Researcher: The target is an excisionase family DNA binding protein from Pectinatus.

Target sequence: MKFLTPQQVADMLQVDCDTIIAWLKQNKLPAVKIGDVWRIEEERLQNYLQQELDKNSIEEKYADYEDNVIPKKGRRGRKPTGKYDGLKEVLKNTKGKLINMTFAEVQDHMGDSLPQSAYRLRPWWANDYTHSQARAWLHSGWETRNVDLKNHKVTFERIKK

Starting binder: SKEERERIANLEAAMKASVILSKVKNAENAREALGILKEMIELAKFVKENLGPEDKKKYLKQLRIIFNIIEEFYGKFDDEEFQEALRELRELLQ

In silico complex, binder last:
Amino acid sequence: MKFLTPQQVADMLQVDCDTIIAWLKQNKLPAVKIGDVWRIEEERLQNYLQQELDKNSIEEKYADYEDNVIPKKGRRGRKPTGKYDGLKEVLKNTKGKLINMTFAEVQDHMGDSLPQSAYRLRPWWANDYTHSQARAWLHSGWETRNVDLKNHKVTFERIKK
Amino acid sequence: SKEERERIANLEAAMKASVILSKVKNAENAREALGILKEMIELAKFVKENLGPEDKKKYLKQLRIIFNIIEEFYGKFDDEEFQEALRELRELLQ
């Protein structure tokens, strides 16, 4: 029978042991407690981790990624400009220091759909001028400050000089 | 035993891959992505050295998916250390 200690799991994940203990107390990891000692069963932990990896990164996301890599026909026939111009215009005309938007509101301003990456990956919202969407808010004087992928909300903060 | 060592290595790989995936989904900039690339390089080497063919193939596939995300959003980052990490990892994932 193969069991791990919370410290062994913490070492593998490079987190504090107290984090693992908290997860154990919340029943987020398969384990047994004998007296004051937690024992984490290797096979059950492996199955749990594989299930999480499958849920978050696997065939479904791999297929989505390939779609995002393949250039759309519009890019060959005309410049892929203008998609974020509506958002840029709204941000240029907005007063104040902070703007909270839902992803639905962002789409309304764009007049188009956000890509799946915007819903799944914080990197899509990065303040990186090499991203066309980022140029829309950066060149209008704003940065993303907070992105809530769970609740589909983003906060823009005015760039100060 | 060899079987026990491979089972433990598989568990360690699964745990490290889970952490890497979470970090990529929440990365805010290229500097964070550089740290993730270094972890992916270490995991790729670990997987090649310690796992059998089936498990190795599985983790290398997952690393390729994550690598492509980093390359899409941060691949143009003008930093020599970052570009070297991209090249090294790309080679390991072939």
């Amino acid at each position: 029978m193969k069991f791990l200690t919370p410290q062994q799991v913490a070492d593998m994940l490079q987190v504090d042991c107290d984090t693992i203990i908290a997860w154990l107390k919340q029943n987020k990891l398969p384990a047994v407690k004998i007296g004051d000692v937690w024992r984490i069963e290797e096979e059950r932990l492996q199955n749990y981790l594989q299930q999480e990896l499958d849920k978050n990164s696997i065939e479904e996301k791999y297929a989505d990624y390939e779609d995002n890599v393949i250039p759309k026909k519009g890019r060959r026939g005309r410049k892929p400009t203008g998609k974020y111009d509506g958002l840029k215009e709204v941000l240029k005309n907005t007063k104040g220091k902070l703007i909270n938007m839902t992803f639905a509101e962002v789409q309304d301003h764009m007049g188009d759909s956000l890509p799946q990456s915007a819903y799944r990956l914080r990197p899509w919202w990065a303040n990186d001028y090499t991203h066309s969407q980022a140029r829309a808010w950066l060149h209008s004087g704003w940065e993303t400050r907070n992105v809530d992928l769970k609740n589909h909300k983003v906060t823009f903060e005015r760039i100060k000089k | 035993s060899k079987e026990e060592r491979e089972r433990i290595a598989n568990l360690e790989a699964a745990m490290k891959a889970s952490v890497i995936l979470s970090k990529v989904k929440n990365a805010e900039n290229a500097r964070e992505a550089l740290g993730i690339l270094k972890e992916m390089i270490e995991l790729a080497k670990f997987v090649k050295e310690n796992l059998g063919p089936e498990d190795k193939k599985k983790y290398l596939k997952q690393l390729r998916i994550i690598f492509n995300i980093i390359e899409e959003f941060y691949g143009k980052f003008d930093d020599e250390e970052f570009q070297e990490a991209l090249r090294e990892l790309r080679e390991l994932l072939q």

Modeller: All structures and binding outcomes here are computed, not measured.

Researcher: What happens to binding when the binder carries I8M and L11S?

Modeller: It is predicted to improve, making this mutant the running best. Met8 settles against the target's Glu42, which Ile8 only grazes. Ser11 keeps the target's Gln46 but gives up leucine's contacts with Glu42 and Leu45. The binder shifts, its Lys61 gaining a salt bridge while its Arg7 loses one, so the gain may reflect the new placement.

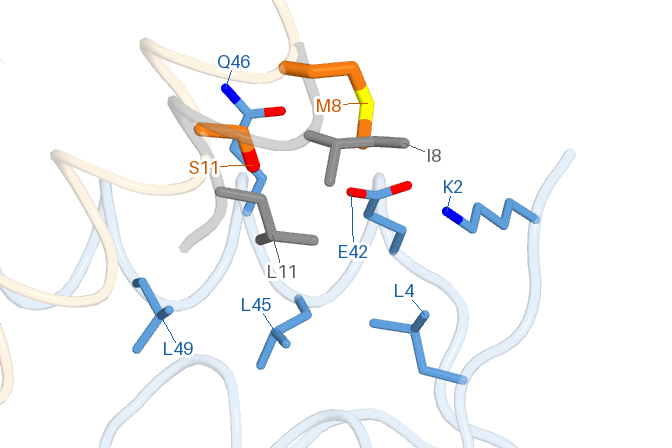
L11S and I8M near target Glu42, Leu45 and Gln46, with old side chains gray, new ones orange and target residues blue. Dashes in these pictures mark polar contacts in a single prediction; the discussion ignores those that don't recur across predictions.

Researcher: Will the target be bound less tightly after S11L, A14Q and D78P?

Modeller: Yes, far less tightly in the prediction. Leu11 reaches the target's Leu4, Met12 and Leu45, while position 78 stays clear. Gln14 meets the target's Leu45 and Gln46, whereas alanine only skims Leu53. The binder moves and its Met15 loses the target's Leu49, perhaps because glutamine crowds the helix face.

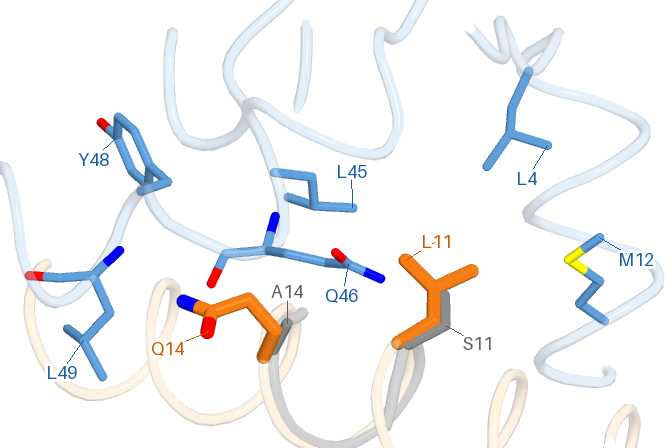
S11L and A14Q near target Leu4, Met12 and Leu45, with the old binder overlaid on the new pose.

Researcher: Do E28K, I65F and I69F undermine what the running best does well?

Modeller: Yes, severely, with no reliable complex predicted. Glu28 normally lies against the target's Arg122, which could repel lysine. The isoleucines nestle around the target's Tyr62, where phenylalanines may be too bulky.

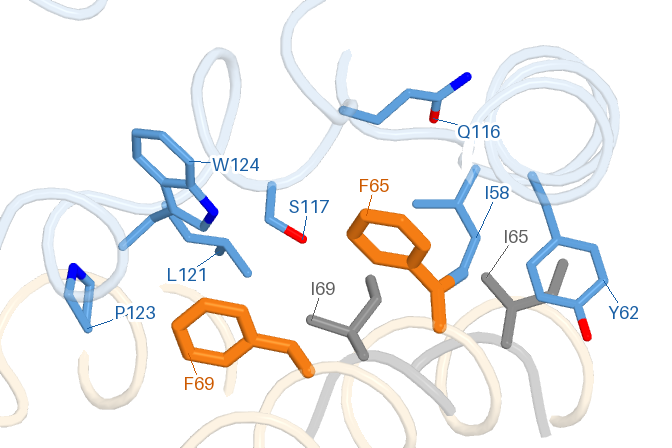
I65F and I69F near target Ile58, Tyr62 and Leu121.

Researcher: How do M8R, K25H and Q62R change affinity?

Modeller: They probably lower it sharply, and the binder's placement becomes uncertain. The original residues meet the target's Glu42, the Arg122 backbone, and Ile58 and Glu59, respectively. Arginines might seem suited to those glutamates, so the contacts leave this unexplained.

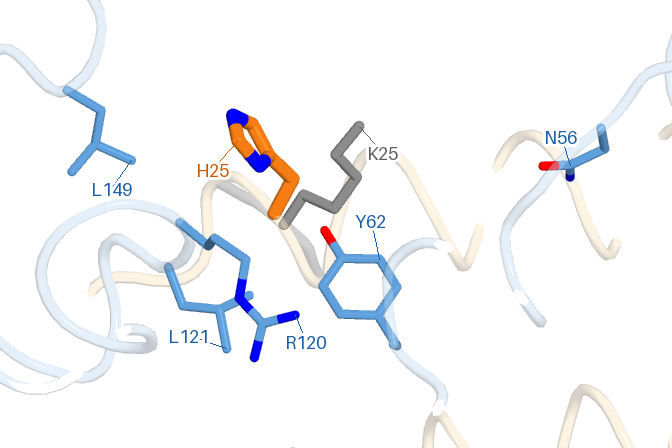
K25H near target Asn56, Tyr62 and Leu121.

Researcher: Characterise the outcome of S18A, K23R and K25R.

Modeller: Predicted binding is impaired. Arg25 keeps the backbone hydrogen bond to the target's Arg122 and adds bonds to Tyr62 and the Arg120 backbone. However, positions 18 and 23 lose their faint contacts, and the binder's Ser11 leaves the target's Gln46. Extra hydrogen bonds do not guarantee a gain.

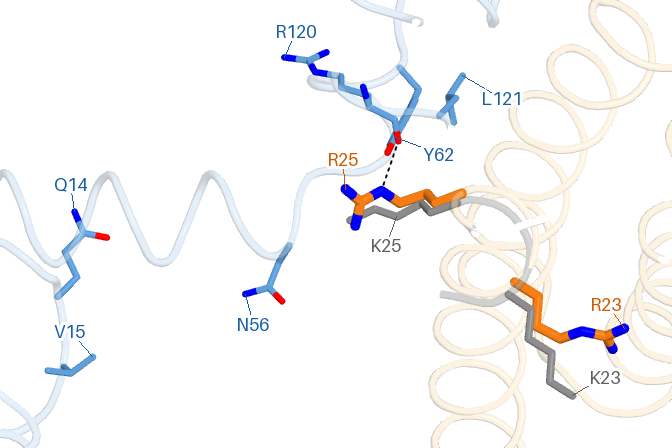
K25R and K23R near target Gln14, Tyr62 and Arg120.

Researcher: What happens to binding with S18I, K58N and F73T?

Modeller: It probably deteriorates greatly, with no dependable pose. Ser18 and Lys58 hardly reach the target, but Phe73 rests among its Leu121, Pro123, Trp124 and His131. Threonine is too small to replace that ring, making it the likeliest cause.

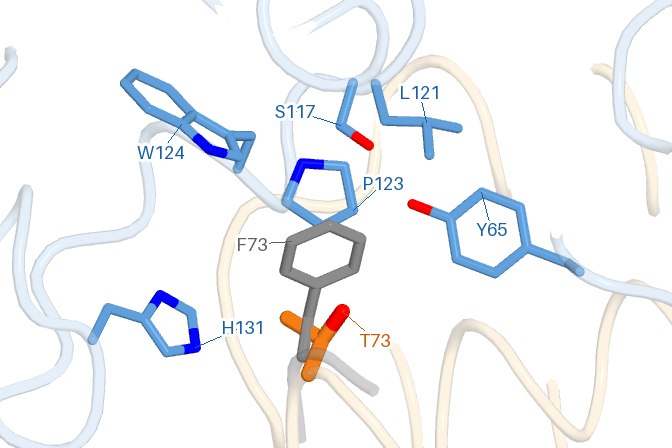
F73T overlaid on the earlier pose, near target Leu121, Pro123, Trp124 and His131.

Researcher: Will the target be bound less tightly after V19M and K25I?

Modeller: No, about equally tightly in the model, and the running best stays. Met19 loses valine's contact with the target's Leu13. Ile25 preserves the hydrogen bond to the target's Arg122, which runs between backbones and so needs no lysine.

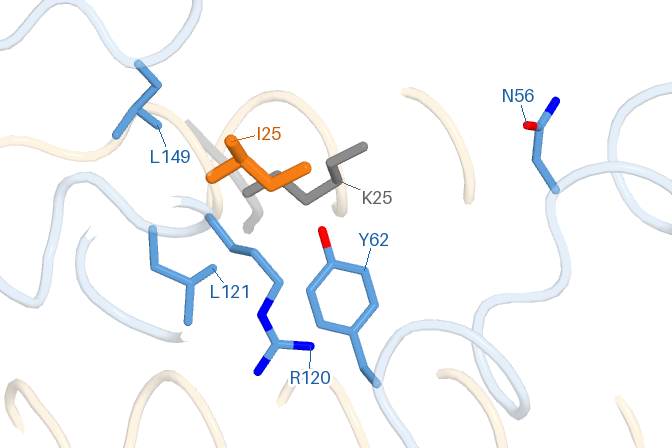
K25I near target Asn56, Tyr62 and Leu121.

Researcher: Do K16R, V19L and K58E undermine the running best?

Modeller: Yes, heavily, and no convincing complex is predicted. Val19 contacts the target's Leu13, while both lysines are peripheral. Glu58 might be repelled by the target's nearby Glu59, but the cause is unclear.

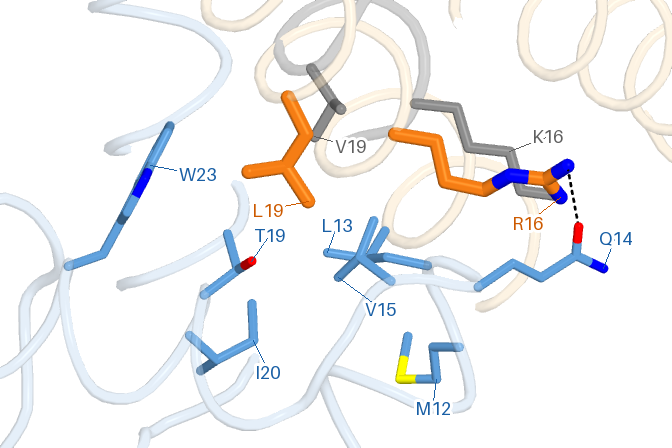
K16R and V19L near target Met12, Leu13 and Trp23.

Researcher: How do M15L, A27S and Q62N change affinity?

Modeller: They probably raise it greatly, giving a new running best. Leu15 meets the target's Val9 and Leu45, where methionine covers Met12, Leu13, Leu45 and Leu49. As the binder shifts, position 62 trades the target's Ile58 and Glu59 for Leu53. Position 27 remains marginal. Branched leucine may seat the helix better on this hydrophobic patch, though its contribution is not isolated.

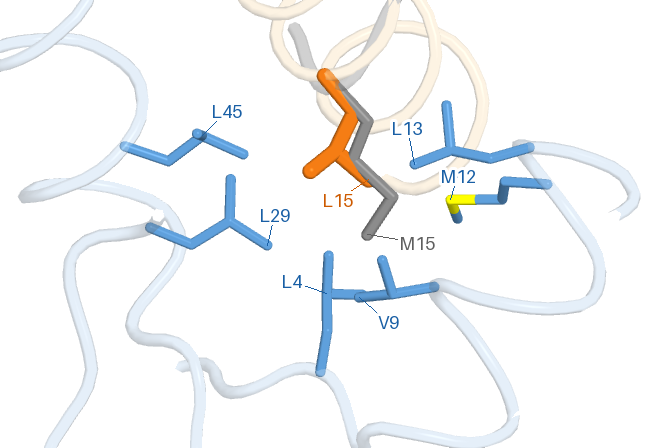
M15L near target Val9, Leu13 and Leu45, with the old binder overlaid on the new pose.

Researcher: Characterise the outcome of N10T, K16F and Y59D.

Modeller: Predicted binding is badly impaired, with no trustworthy placement. Lys16 is marginal, but Asn10 and Tyr59 both hydrogen-bond to the target's Gln46. Their shorter replacements may not reach it.

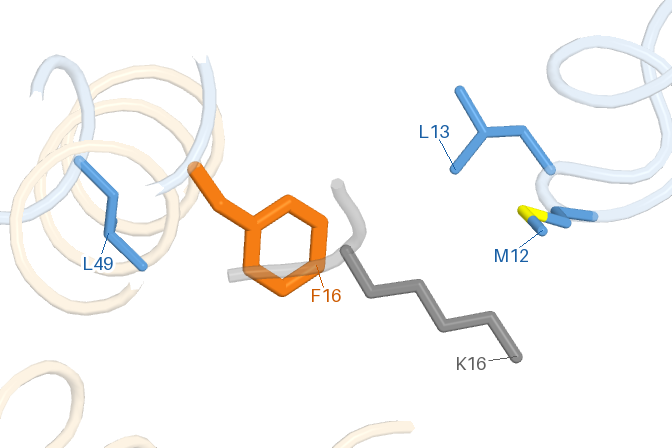
K16F overlaid on the earlier pose, near target Met12, Leu13 and Leu49.

Researcher: What happens to binding with K25A, N26A and I69V?

Modeller: It probably deteriorates steeply, leaving the pose unresolved. Asn26 contributes little contact, but Lys25 now forms a salt bridge with the target's Glu52, and both it and Ile69 lean on the target's Asn56 and Leu121. Trimming both could leave that surface uncovered.

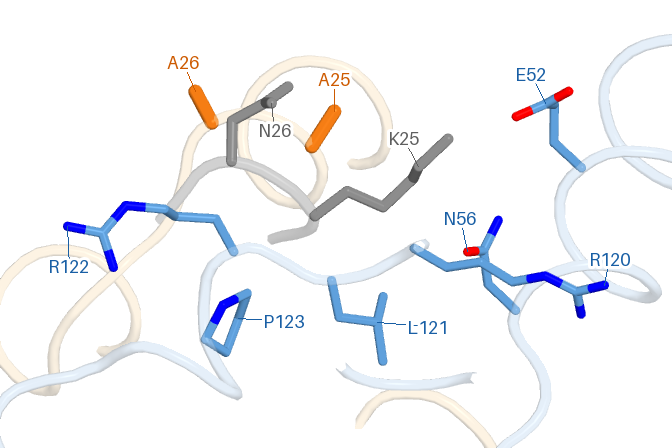
K25A and N26A overlaid on the earlier pose, near target Glu52, Leu121 and Arg122.

Researcher: Will the target be bound less tightly after S27G and Y74A?

Modeller: Yes, much less tightly by prediction, with no credible pose. Alanine removes the ring resting on the target's Pro123. Ser27 only brushes the target, but glycine could loosen its loop.

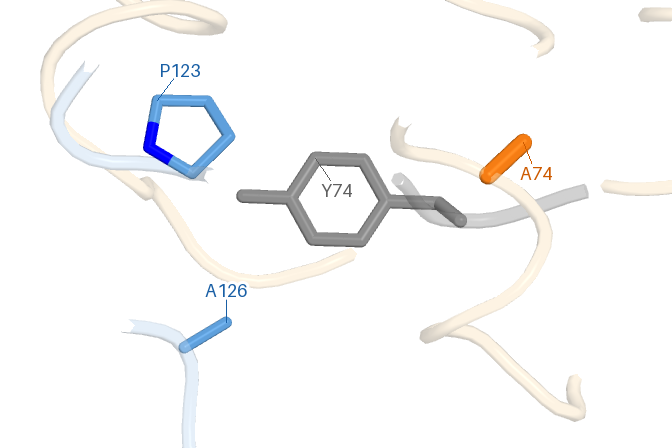
Y74A overlaid on the earlier pose, near target Pro123 and Ala126.

Researcher: Do L15R, S18K and E28R undermine the running best?

Modeller: Yes, drastically, and the modelled placement is unreliable. Leu15 and, loosely, Ser18 face the hydrophobic surface around the target's Leu45, where burying charge should be costly. Arg28 would also put a like charge beside the target's Arg122.

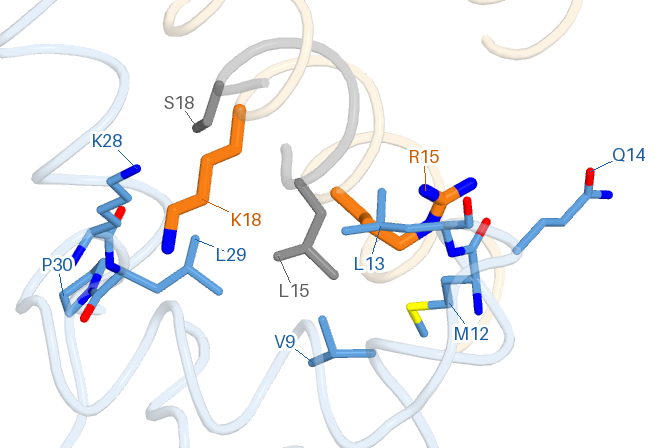
L15R and S18K overlaid on the earlier pose, near target Val9, Met12 and Leu13.

Researcher: How do S11L, N62E and E72H change affinity?

Modeller: They probably raise it, and this mutant becomes the running best. Leu11 exchanges serine's hydrogen bond to the target's Glu42 for contact with Leu45 and Gln46, keeping Leu4. Position 62 stays on the target's Leu53, and position 72 switches from Ile58 to Tyr65. The binder's Leu15 also gains the target's Leu13 and Leu49, suggesting fuller hydrophobic burial. S11L also appears in an earlier, much poorer mutant, so context seems to matter.

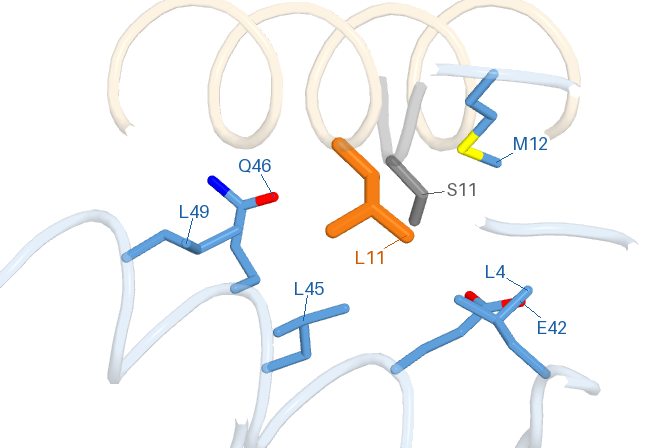
S11L near target Leu4, Glu42, Leu45 and Gln46.

Researcher: Characterise the outcome of E12D, A14M and I66V.

Modeller: Predicted binding is greatly impaired. Position 12 keeps the target's Met12, and position 66 loses a faint contact. Met14 spreads beyond the target's Leu49 to Gln46 and Gln50, while the binder's Asn10 loses its hydrogen bond and Ala17 its contact with target Leu53. A longer residue at 14 may wedge the surfaces apart.

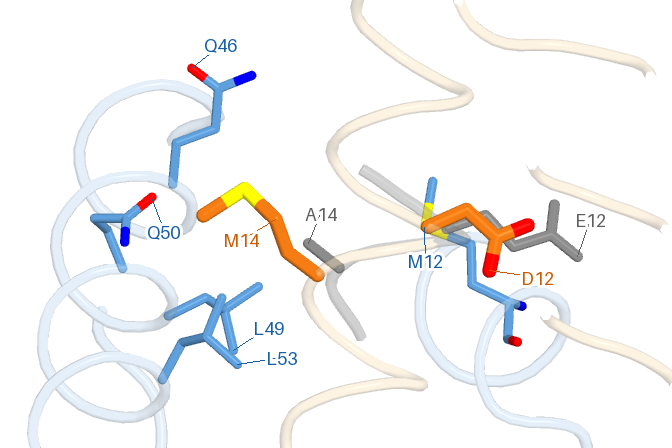
A14M and E12D near target Met12, Gln46 and Leu49.

Researcher: What happens to binding with R7M, L11V and E12K?

Modeller: It probably deteriorates substantially. Met7 escapes the like charge of the target's Lys2 but forfeits the Glu42 salt bridge. Val11 loses the target's Leu4 while gaining Met12 and Leu49, and Lys12 only skims Met12. The binder shifts and its Leu15 leaves the target's Val9 and Met12, which may loosen the hydrophobic core of the interface.

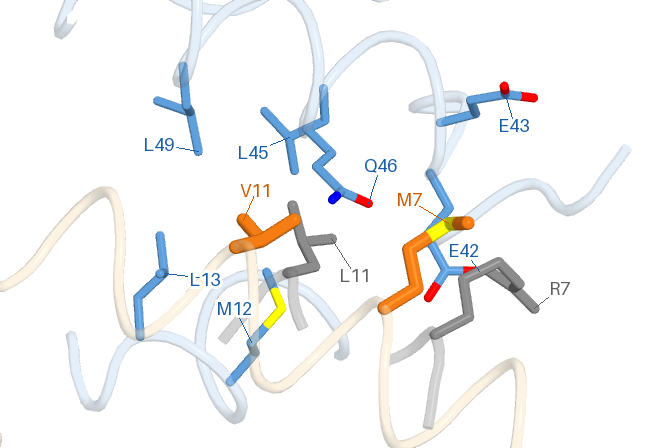
L11V and R7M near target Met12, Glu42 and Leu45.

Researcher: Which design is best overall, and what does this target want?

Modeller: The best carries I8M, M15L, A27S, Q62E and E72H, with Leu11 restored. It has a confidently modelled interface and far better predicted binding than the start.

Final binder: SKEERERMANLEAALKASVILSKVKNSENAREALGILKEMIELAKFVKENLGPEDKKKYLKELRIIFNIIEHFYGKFDDEEFQEALRELRELLQ

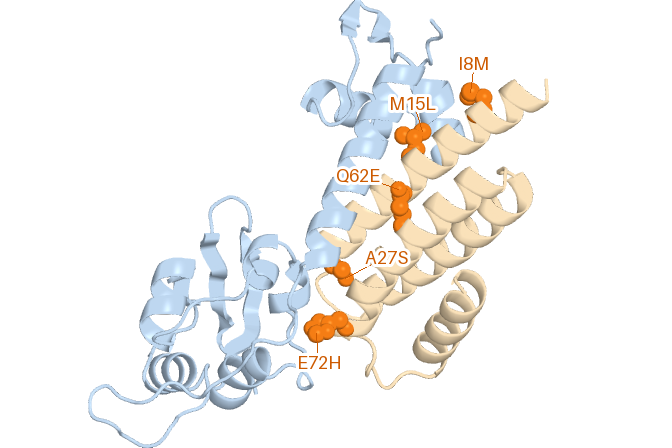
The final complex, with the target pale blue, the binder pale orange and side chains differing from the start as orange spheres.

Modeller: Every mutant combines mutations, so individual preferences are inferred. The predictions favor a hydrophobic face on the binder's first helix, with Leu11, Leu15 and Val19 covering the target's Leu4, Val9, Met12, Leu13, Leu45 and Leu49, and a small alanine at 14. Around it, the binder's Asn10 and Tyr59 hydrogen-bond to the target's Gln46, and its Arg7 pairs with Glu42.

At the other patch, they favor aromatic rings at binder positions 73 and 74 against the target's Pro123 and its neighbours, isoleucines at 65 and 69, and a backbone hydrogen bond from position 25 to the target's Arg122. They argue against enlarging position 14, burying charge at 15, placing positive charge at 28 and removing either ring.